The target is a (2Fe-2S)-binding protein from Gracilibacteria bacterium.

Target sequence: MTQLRIENNKGELIKEVPIDVGRVLLSQLESHDIEIPNACRTGMCAACMCKIVSGSEHVIKNLRGEPAFPLGEDEVMTCIAGVKETDETIVLQTLYE

Starting nanobody, numbered sequentially along the chain: QVKLEESGGGLVQAGRSLRLSCAASEHAHRNLIDGWFRQAPGKERESVAVIIYAIDRISYADSVKGRFTISRDNAKKTLYLQMNSLKPEDTAVYYCAAVVIDGKAIISWGQGTQVTVSS

Backbone model:
């Protein structure tokens, strides 16, 4: 089962969860009791931003909207982004503890 | 909860400048984001400029890049938006906002200041 791995901003494991394609990252993380800072949930404010440590080629940065700002290659707004089906683990880091 | 109040809006001719201010009534616990947003009549609120503190970065919407500058004076607890080379398309109500951690992330909005740019 391909995994979505979430680390804190120090690189410490928070949790690994099965990838759920077709659902935004924020929602699938919340369904596993992983809290990511968020406010607007529309890609407008960037509070939900995470870093992509690995697997960025399998991240859909605009599944449910467009980022209000250009993002770096290793950045994702979890409230509007998703993942595509892959055999590789995708690793995200929170920006905050 | 932080209280935010915008000022500095008004009617201005295209090509001219305005400076918006956003005063915070009290310190937030911890800011994640400070930003300026705007809403034109009949349109959804959109981002103009944000400060993303976790990565020490300022981001601008493409439509304002190179013309607008966001800044903050921490001693005055005031966020600024310098708007140069204004266009009629910049006409909107401008809102400041702060996203802060208080148990969880909470966004606070100002009440808005009107900017009208005439041709």
């Amino acid at each position: 089962m391909t995994q979505l791995r979430i680390e804190n901003n120090k690189g410490e494991l928070i949790k690994e969860v099965p990838i759920d394609v077709g659902r935004v990252l924020l929602s699938q993380l919340e369904s596993h009791d992983i809290e990511i800072p968020n406010a607007c949930r529309t890609g407008m404010c960037a509070a939900c931003m995470c870093k992509i440590v690995s697997g960025s080629e399998h991240v859909i940065k605009n599944l449910r909207g467009e980022p209000a700002f250009p993002l770096g290659e290793d950045e994702v707004m979890t409230c509007i982004a998703g993942v595509k089906e892959t055999d590789e683990t995708i690793v995200l880091q929170t920006l905050y503890e | 909860q932080v209280k935010l109040e915008e000022s500095g809006g008004g009617l201005v001719q295209a090509g001219r400048s305005l400076r918006l201010s956003c005063a915070a009534s009290e310190h937030a616990h911890r800011n994640l984001i400070d930003g300026w947003f705007r809403q034109a009549p009949g349109k959804e609120r959109e981002s103009v400029a944000v400060i993303i503190y976790a990565i020490d970065r300022i981001s601008y919407a493409d439509s304002v890049k190179g013309r607008f500058t966001i800044s903050r004076d921490n001693a005055k607890k005031t966020l600024y938006l310098q708007m140069n080379s204004l266009k009629p398309e910049d006409t909107a109500v401008y809102y400041c906002a702060a996203v802060v951690i208080d148990g969880k992330a909470i966004i606070s909005w100002g009440q808005g200041t009107q900017v009208t740019v005439s041709s």

All structures and outcomes here are computed, and none has been tested by experiment.

What does A54N+R57Y do to the starting nanobody, the first template? The mutant is predicted to bind far more weakly. In the template's CDR2, A54 rests on target L95 and Y96, while R57 forms a salt bridge with target E75. Tyrosine cannot supply that positive charge, but the mutant has no reliable modelled pose, so neither change can be singled out.

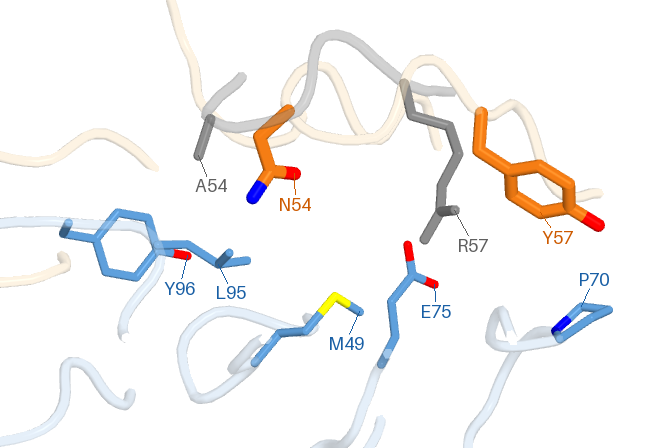
A54N+R57Y near target E75, L95 and Y96, with old side chains gray, new ones orange and target residues blue. Only one of the repeated predictions is pictured each time, with dashes for its possible hydrogen bonds; some don't hold up in repeat predictions, and the text doesn't count them.

How does I52D+S59D, also in CDR2, fare? It is computed to be strongly unfavorable. Binder I52 lies against target A46, which D52 only grazes, while D59 keeps the serine's contact with target F69. Placing carboxylates against nonpolar side chains probably costs hydration without offering a charged partner.

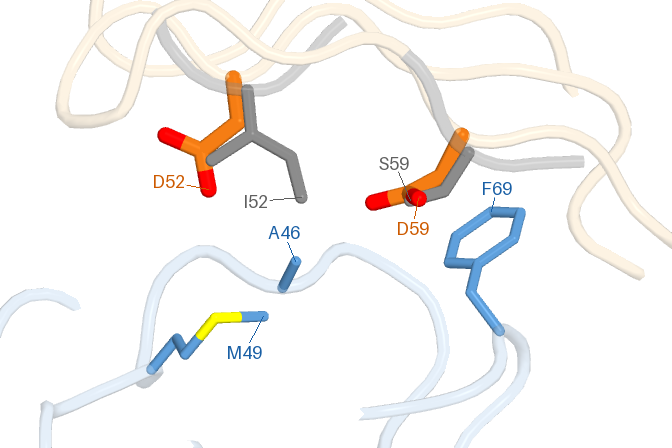
I52D+S59D beside target A46, M49 and F69.

What about L32D+G103K? This pair is predicted to strengthen binding and becomes the template. In CDR1, L32 touches target P37 and Y96, whereas D32 keeps only Y96. In CDR3, K103 brushes target P37, where glycine had no steady contact. Elsewhere, binder I101 gains target P37 and Y96 and binder D62 gains P70, although binder A54 loses L95 and V99 loses A39. The gain may come from I101 taking over the leucine's nonpolar patch.

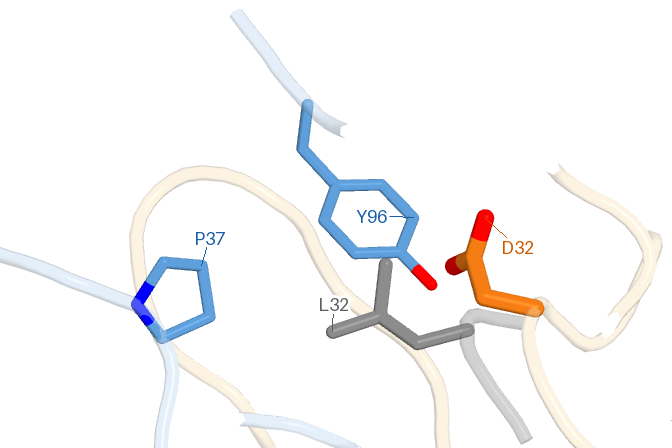
L32D beside target P37 and Y96.

How do the larger side chains of D32Y+A105Q fare? They are predicted to be very harmful. Binder Y32 meets target L95 instead of Y96, and Q105 in CDR3 touches target P37 and Y96 where alanine touched P37 and N38. The pose shifts, forming some new contacts but separating binder I33 from target A46 and framework F37 from target M44. The added bulk may not fit the original arrangement.

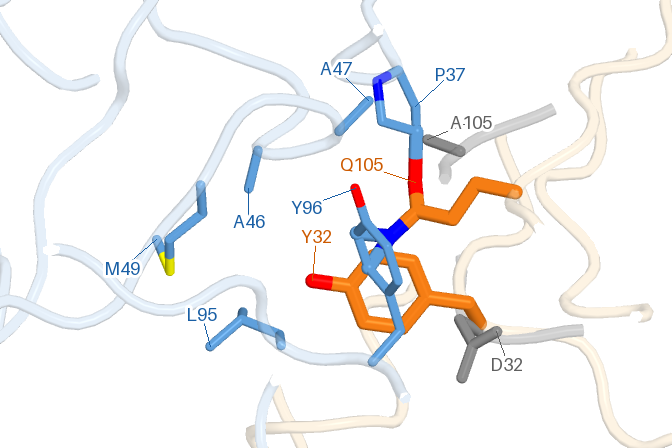
D32Y+A105Q near target P37, L95 and Y96, with the old binder laid onto the new pose.

What follows from A54S+R57V? Predicted binding weakens greatly. Binder S54 keeps the alanine's contact with target Y96 and adds a hydrogen bond to it, but V57 hardly reaches target E75. Losing the salt bridge plausibly outweighs the new bond.

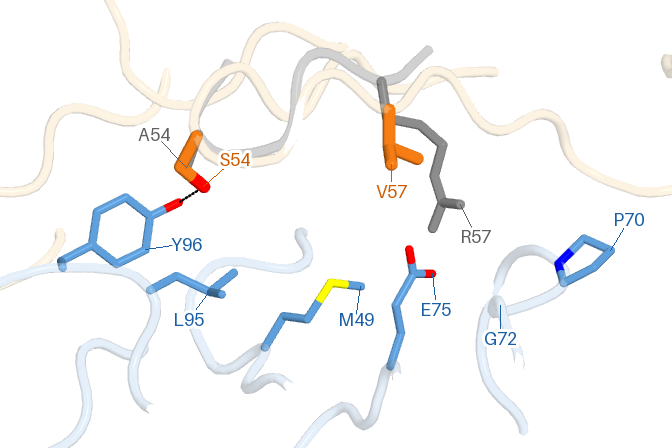
A54S+R57V with target E75, L95 and Y96.

What is the effect of I33L+K103T? The mutant is computed to be highly unfavorable. In CDR1, I33 covers target A46 and A47, while leucine retains only A46. Binder position 103 trades a faint contact with target P37 for one with E35, and binder D62 leaves target P70. Isoleucine's branch near the backbone may suit the alanine surface, though the lost lysine could also matter.

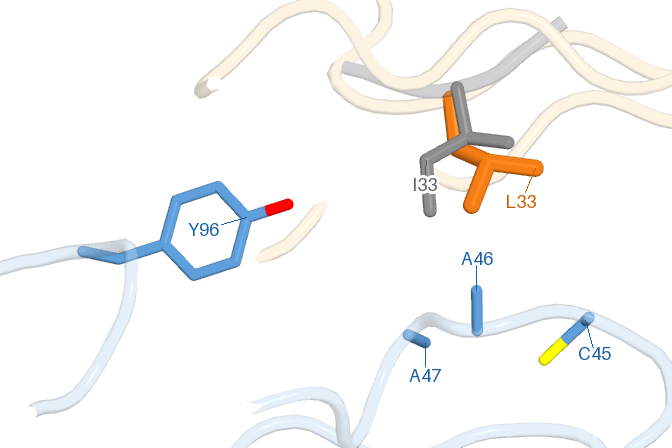
I33L against target C45, A46 and A47.

Where does V50N+R57K leave the design? It is predicted to be harmless but no improvement, so the template stays. In CDR2, N50 touches target F69 as valine did. Binder K57 preserves the salt bridge to target E75 and adds a hydrogen bond to the target P70 backbone, while contacts with target M44, C45 and A47 are lost elsewhere. Set beside tyrosine and valine, lysine suggests that positive charge is what position 57 needs.

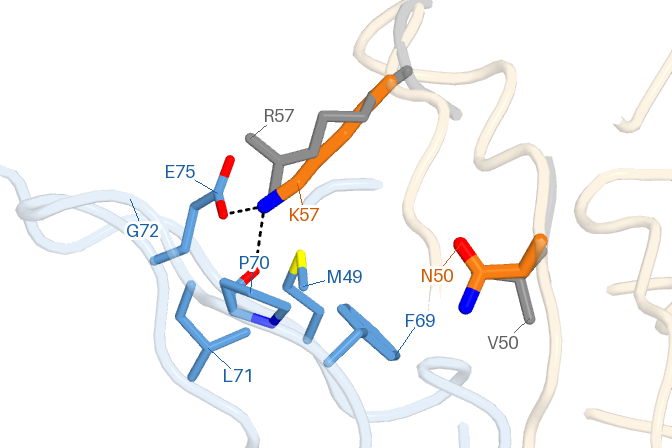
V50N+R57K near target F69, P70 and E75.

What happens with D32L+K104G? The mutant is predicted to bind more weakly. Binder L32 regains target P37 alongside Y96, but binder I101 loses both and D62 loses target P70. In CDR3, glycine also gives up K104's light touch on target E35. This supports the idea that L32 and I101 compete for one patch.

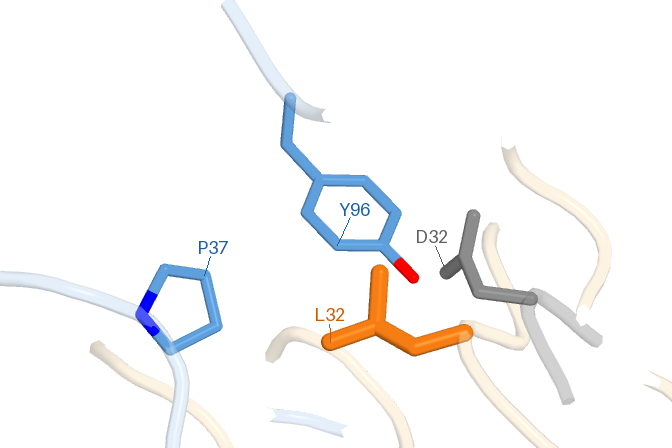
D32L next to target P37 and Y96.

What does the isomer swap I33L+I52L do? It is predicted to weaken binding severely. Binder L33 only skims target C45 and A46, in place of isoleucine's packing on A46 and A47. Binder L52 keeps target M49 and F69 but loses A46, and binder I55 and D62 lose their contacts with target L95 and P70. Since leucine is similarly hydrophobic, shape seems to matter around target A46.

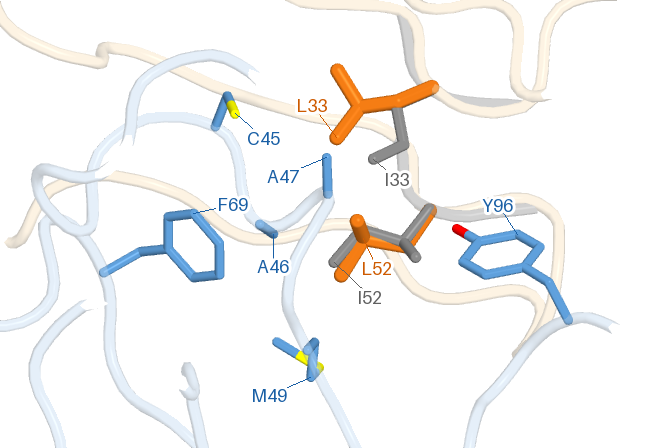
I33L+I52L around target A46, A47, M49 and F69.

How does S59N+V99I compare? It is computed to be favorable, and both changes enter the template. In CDR3, V99 scarcely reaches target A47, whereas I99 settles against C45 and A47. Binder N59 keeps the contact with target F69, A54 regains target L95, and D62 loses target P70. Isoleucine's extra carbon may fill a small gap, although its effect is not separated from the asparagine's.

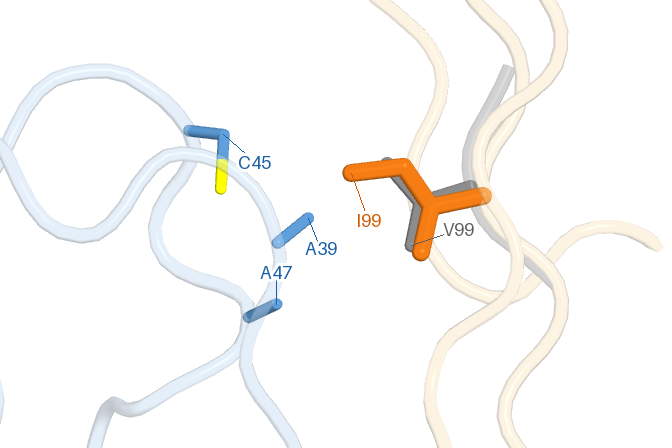
V99I near target A39, C45 and A47.

What comes of V50P+V100L? The pair is predicted to be neutral and is not kept. Binder P50 still touches target F69, and CDR3 position 100 makes no steady contact with either side chain. Binder D62 recovers target P70, while I99 loses target A47 and A105 loses target P37. Having now accepted both asparagine and proline, position 50 appears tolerant.

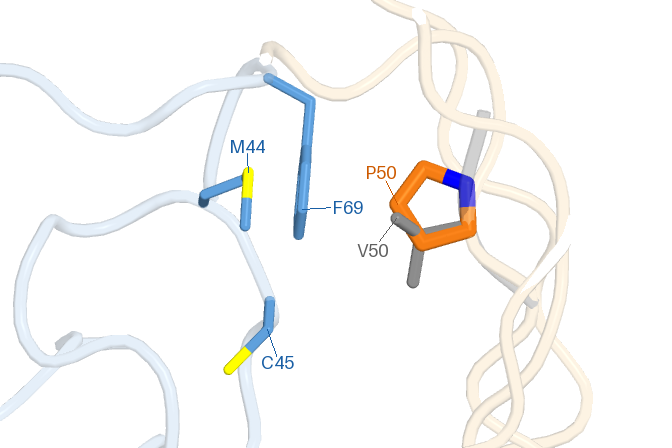
V50P near target M44, C45 and F69.

What is the outcome of D32L+I99A? It is predicted to be very harmful. Binder A99 only brushes target A47 and no longer covers C45, while L32 sits on target P37 instead of the aspartate's Y96. The pose moves, and CDR2 loses contacts with target F69, M49 and Y96. Alanine is probably too short here, though leucine at 32 has also appeared in an earlier setback.

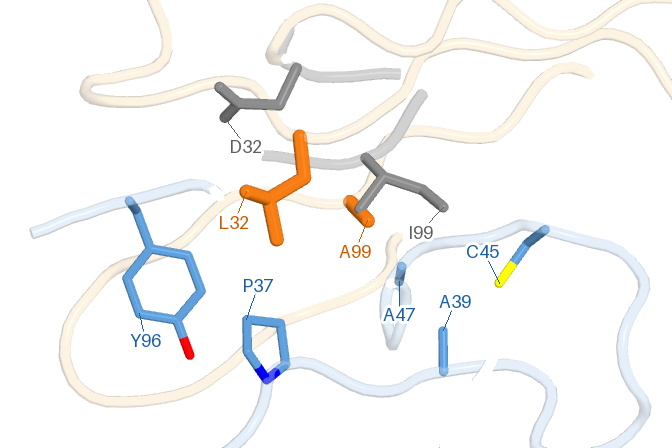
D32L+I99A among target P37, C45, A47 and Y96.

How does the binder respond to D32G+I101R? Its predicted binding falls sharply. Binder I101 spans target P37, A47 and Y96, but arginine keeps only P37, and G32 gives up the contact with Y96. Binder I52, A54 and I99 lose packing as well. A long, charged side chain seems a poor match for this largely nonpolar patch, and glycine may loosen CDR1.

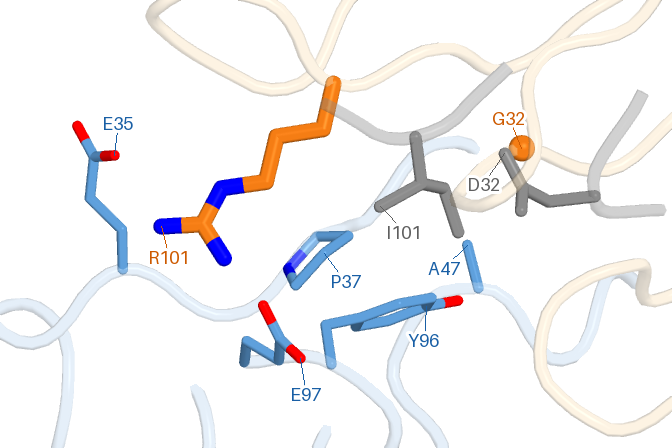
D32G+I101R near target P37, A47 and Y96.

What about the smaller branched residues of I33T+I101V? They are computed to be unfavorable. Binder T33 exchanges packing on target A47 for glancing contacts with C45 and Y96. Binder V101 holds target P37 and Y96 but misses A47. Binder I99 also loses that alanine, and I52 loses target A46 and M49. Branching alone apparently cannot replace isoleucine's nonpolar reach.

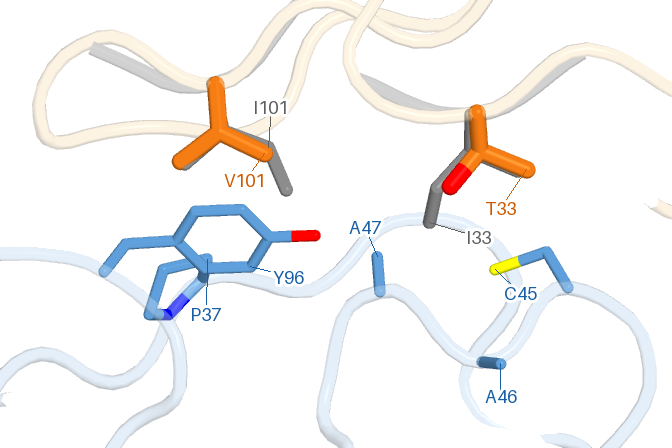
I33T+I101V around target P37, A47 and Y96.

What does I33Y+A105S bring? The mutant is predicted to bind much more weakly. Binder Y33 keeps target A47, adds C45 and Y96, and hydrogen bonds to the C45 backbone, while S105 keeps target P37 but loses N38. The pose shifts, and framework F37 and S47 both leave target M44, breaking S47's hydrogen bond to its backbone. The ring may win local contacts at the expense of the wider fit.

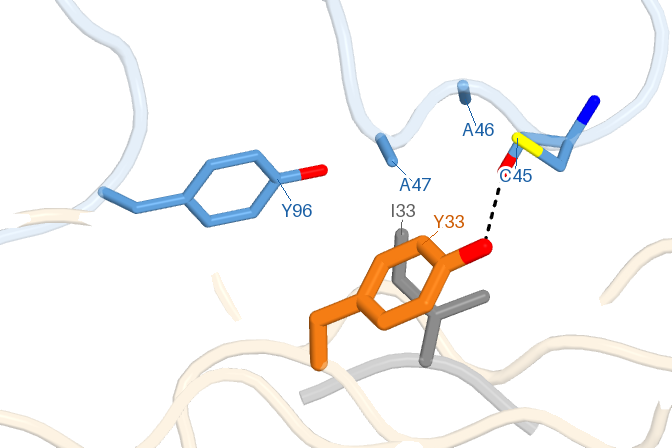
I33Y against target C45, A47 and Y96.

How does I52T+I107L turn out? It is predicted to weaken binding. Binder I52 packs against target A46, M49 and F69, whereas threonine makes only marginal contacts with A46, L95 and Y96. In CDR3, L107 keeps the contact with target A39. The smaller, more polar residue at 52 is therefore the likelier cause, and added contacts from binder R57 and D62 do not appear to compensate.

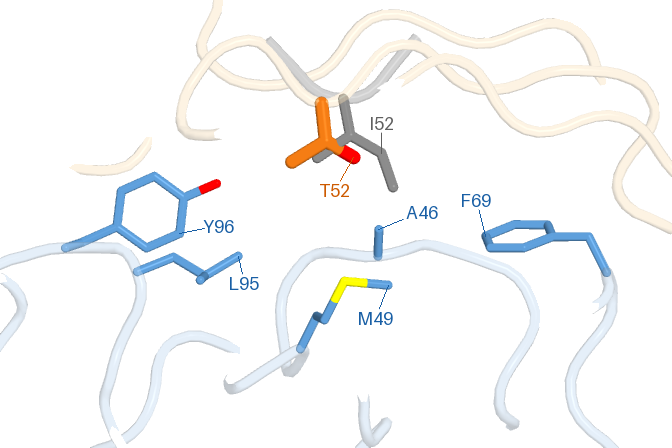
I52T near target A46, M49 and F69.

What is the result of D32R+N59L? It is predicted to be helpful and becomes the template. Binder R32 has no steady contact, where aspartate touched target Y96. Binder L59 lies on target F69, as asparagine did. Framework S47 gains target F69 and D62 regains P70, while binder I52, A54 and I99 each lose a contact. Leucine plausibly suits the aromatic ring better, but the contacts reveal no benefit from arginine, and neither change is tested alone.

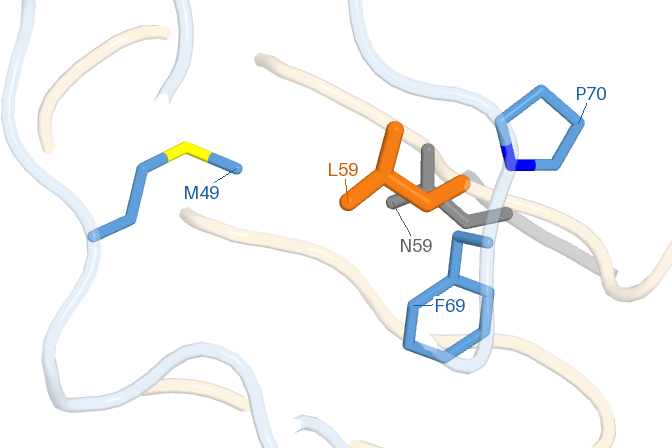
N59L beside target M49, F69 and P70.

This mutant is the best design overall. It differs from the start by L32R+S59L+V99I+G103K and is predicted to bind far more tightly, with a confidently modelled interface.

Final sequence: QVKLEESGGGLVQAGRSLRLSCAASEHAHRNRIDGWFRQAPGKERESVAVIIYAIDRILYADSVKGRFTISRDNAKKTLYLQMNSLKPEDTAVYYCAAIVIDKKAIISWGQGTQVTVSS

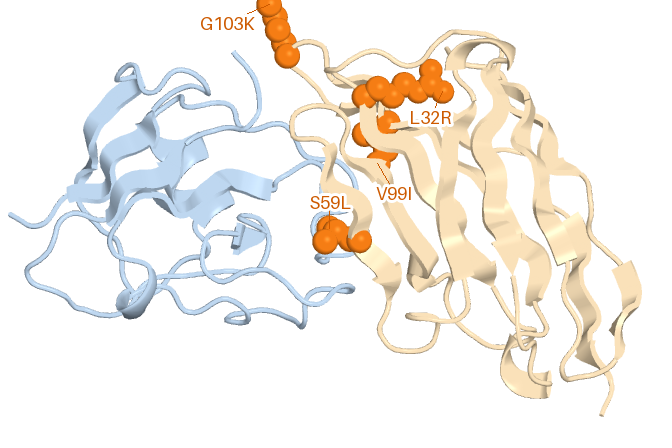
The final complex, with the target pale blue, the binder pale orange and side chains that differ from the start as orange spheres.

The predictions favor a closely fitted, mostly nonpolar interface, although paired changes leave individual roles uncertain. They favor isoleucine at binder positions 33, 52, 99 and 101, covering target P37, C45 to A47, M49 and Y96. Leucine at 59 suits target F69, and position 57 appears to need arginine or lysine for target E75. Framework F37 and S47 hold target M44 in the best design, and alanines at binder 54 and 105 lie against target Y96 and P37. Binder position 50 is more forgiving, and 32 does best in these mutants with a charged residue, which need not touch the target.

The predictions argue against shortening or reshaping the four isoleucines, putting charges on the nonpolar patches, removing the positive charge at 57, and introducing tyrosine at 32 or 33, where it accompanies a shifted pose.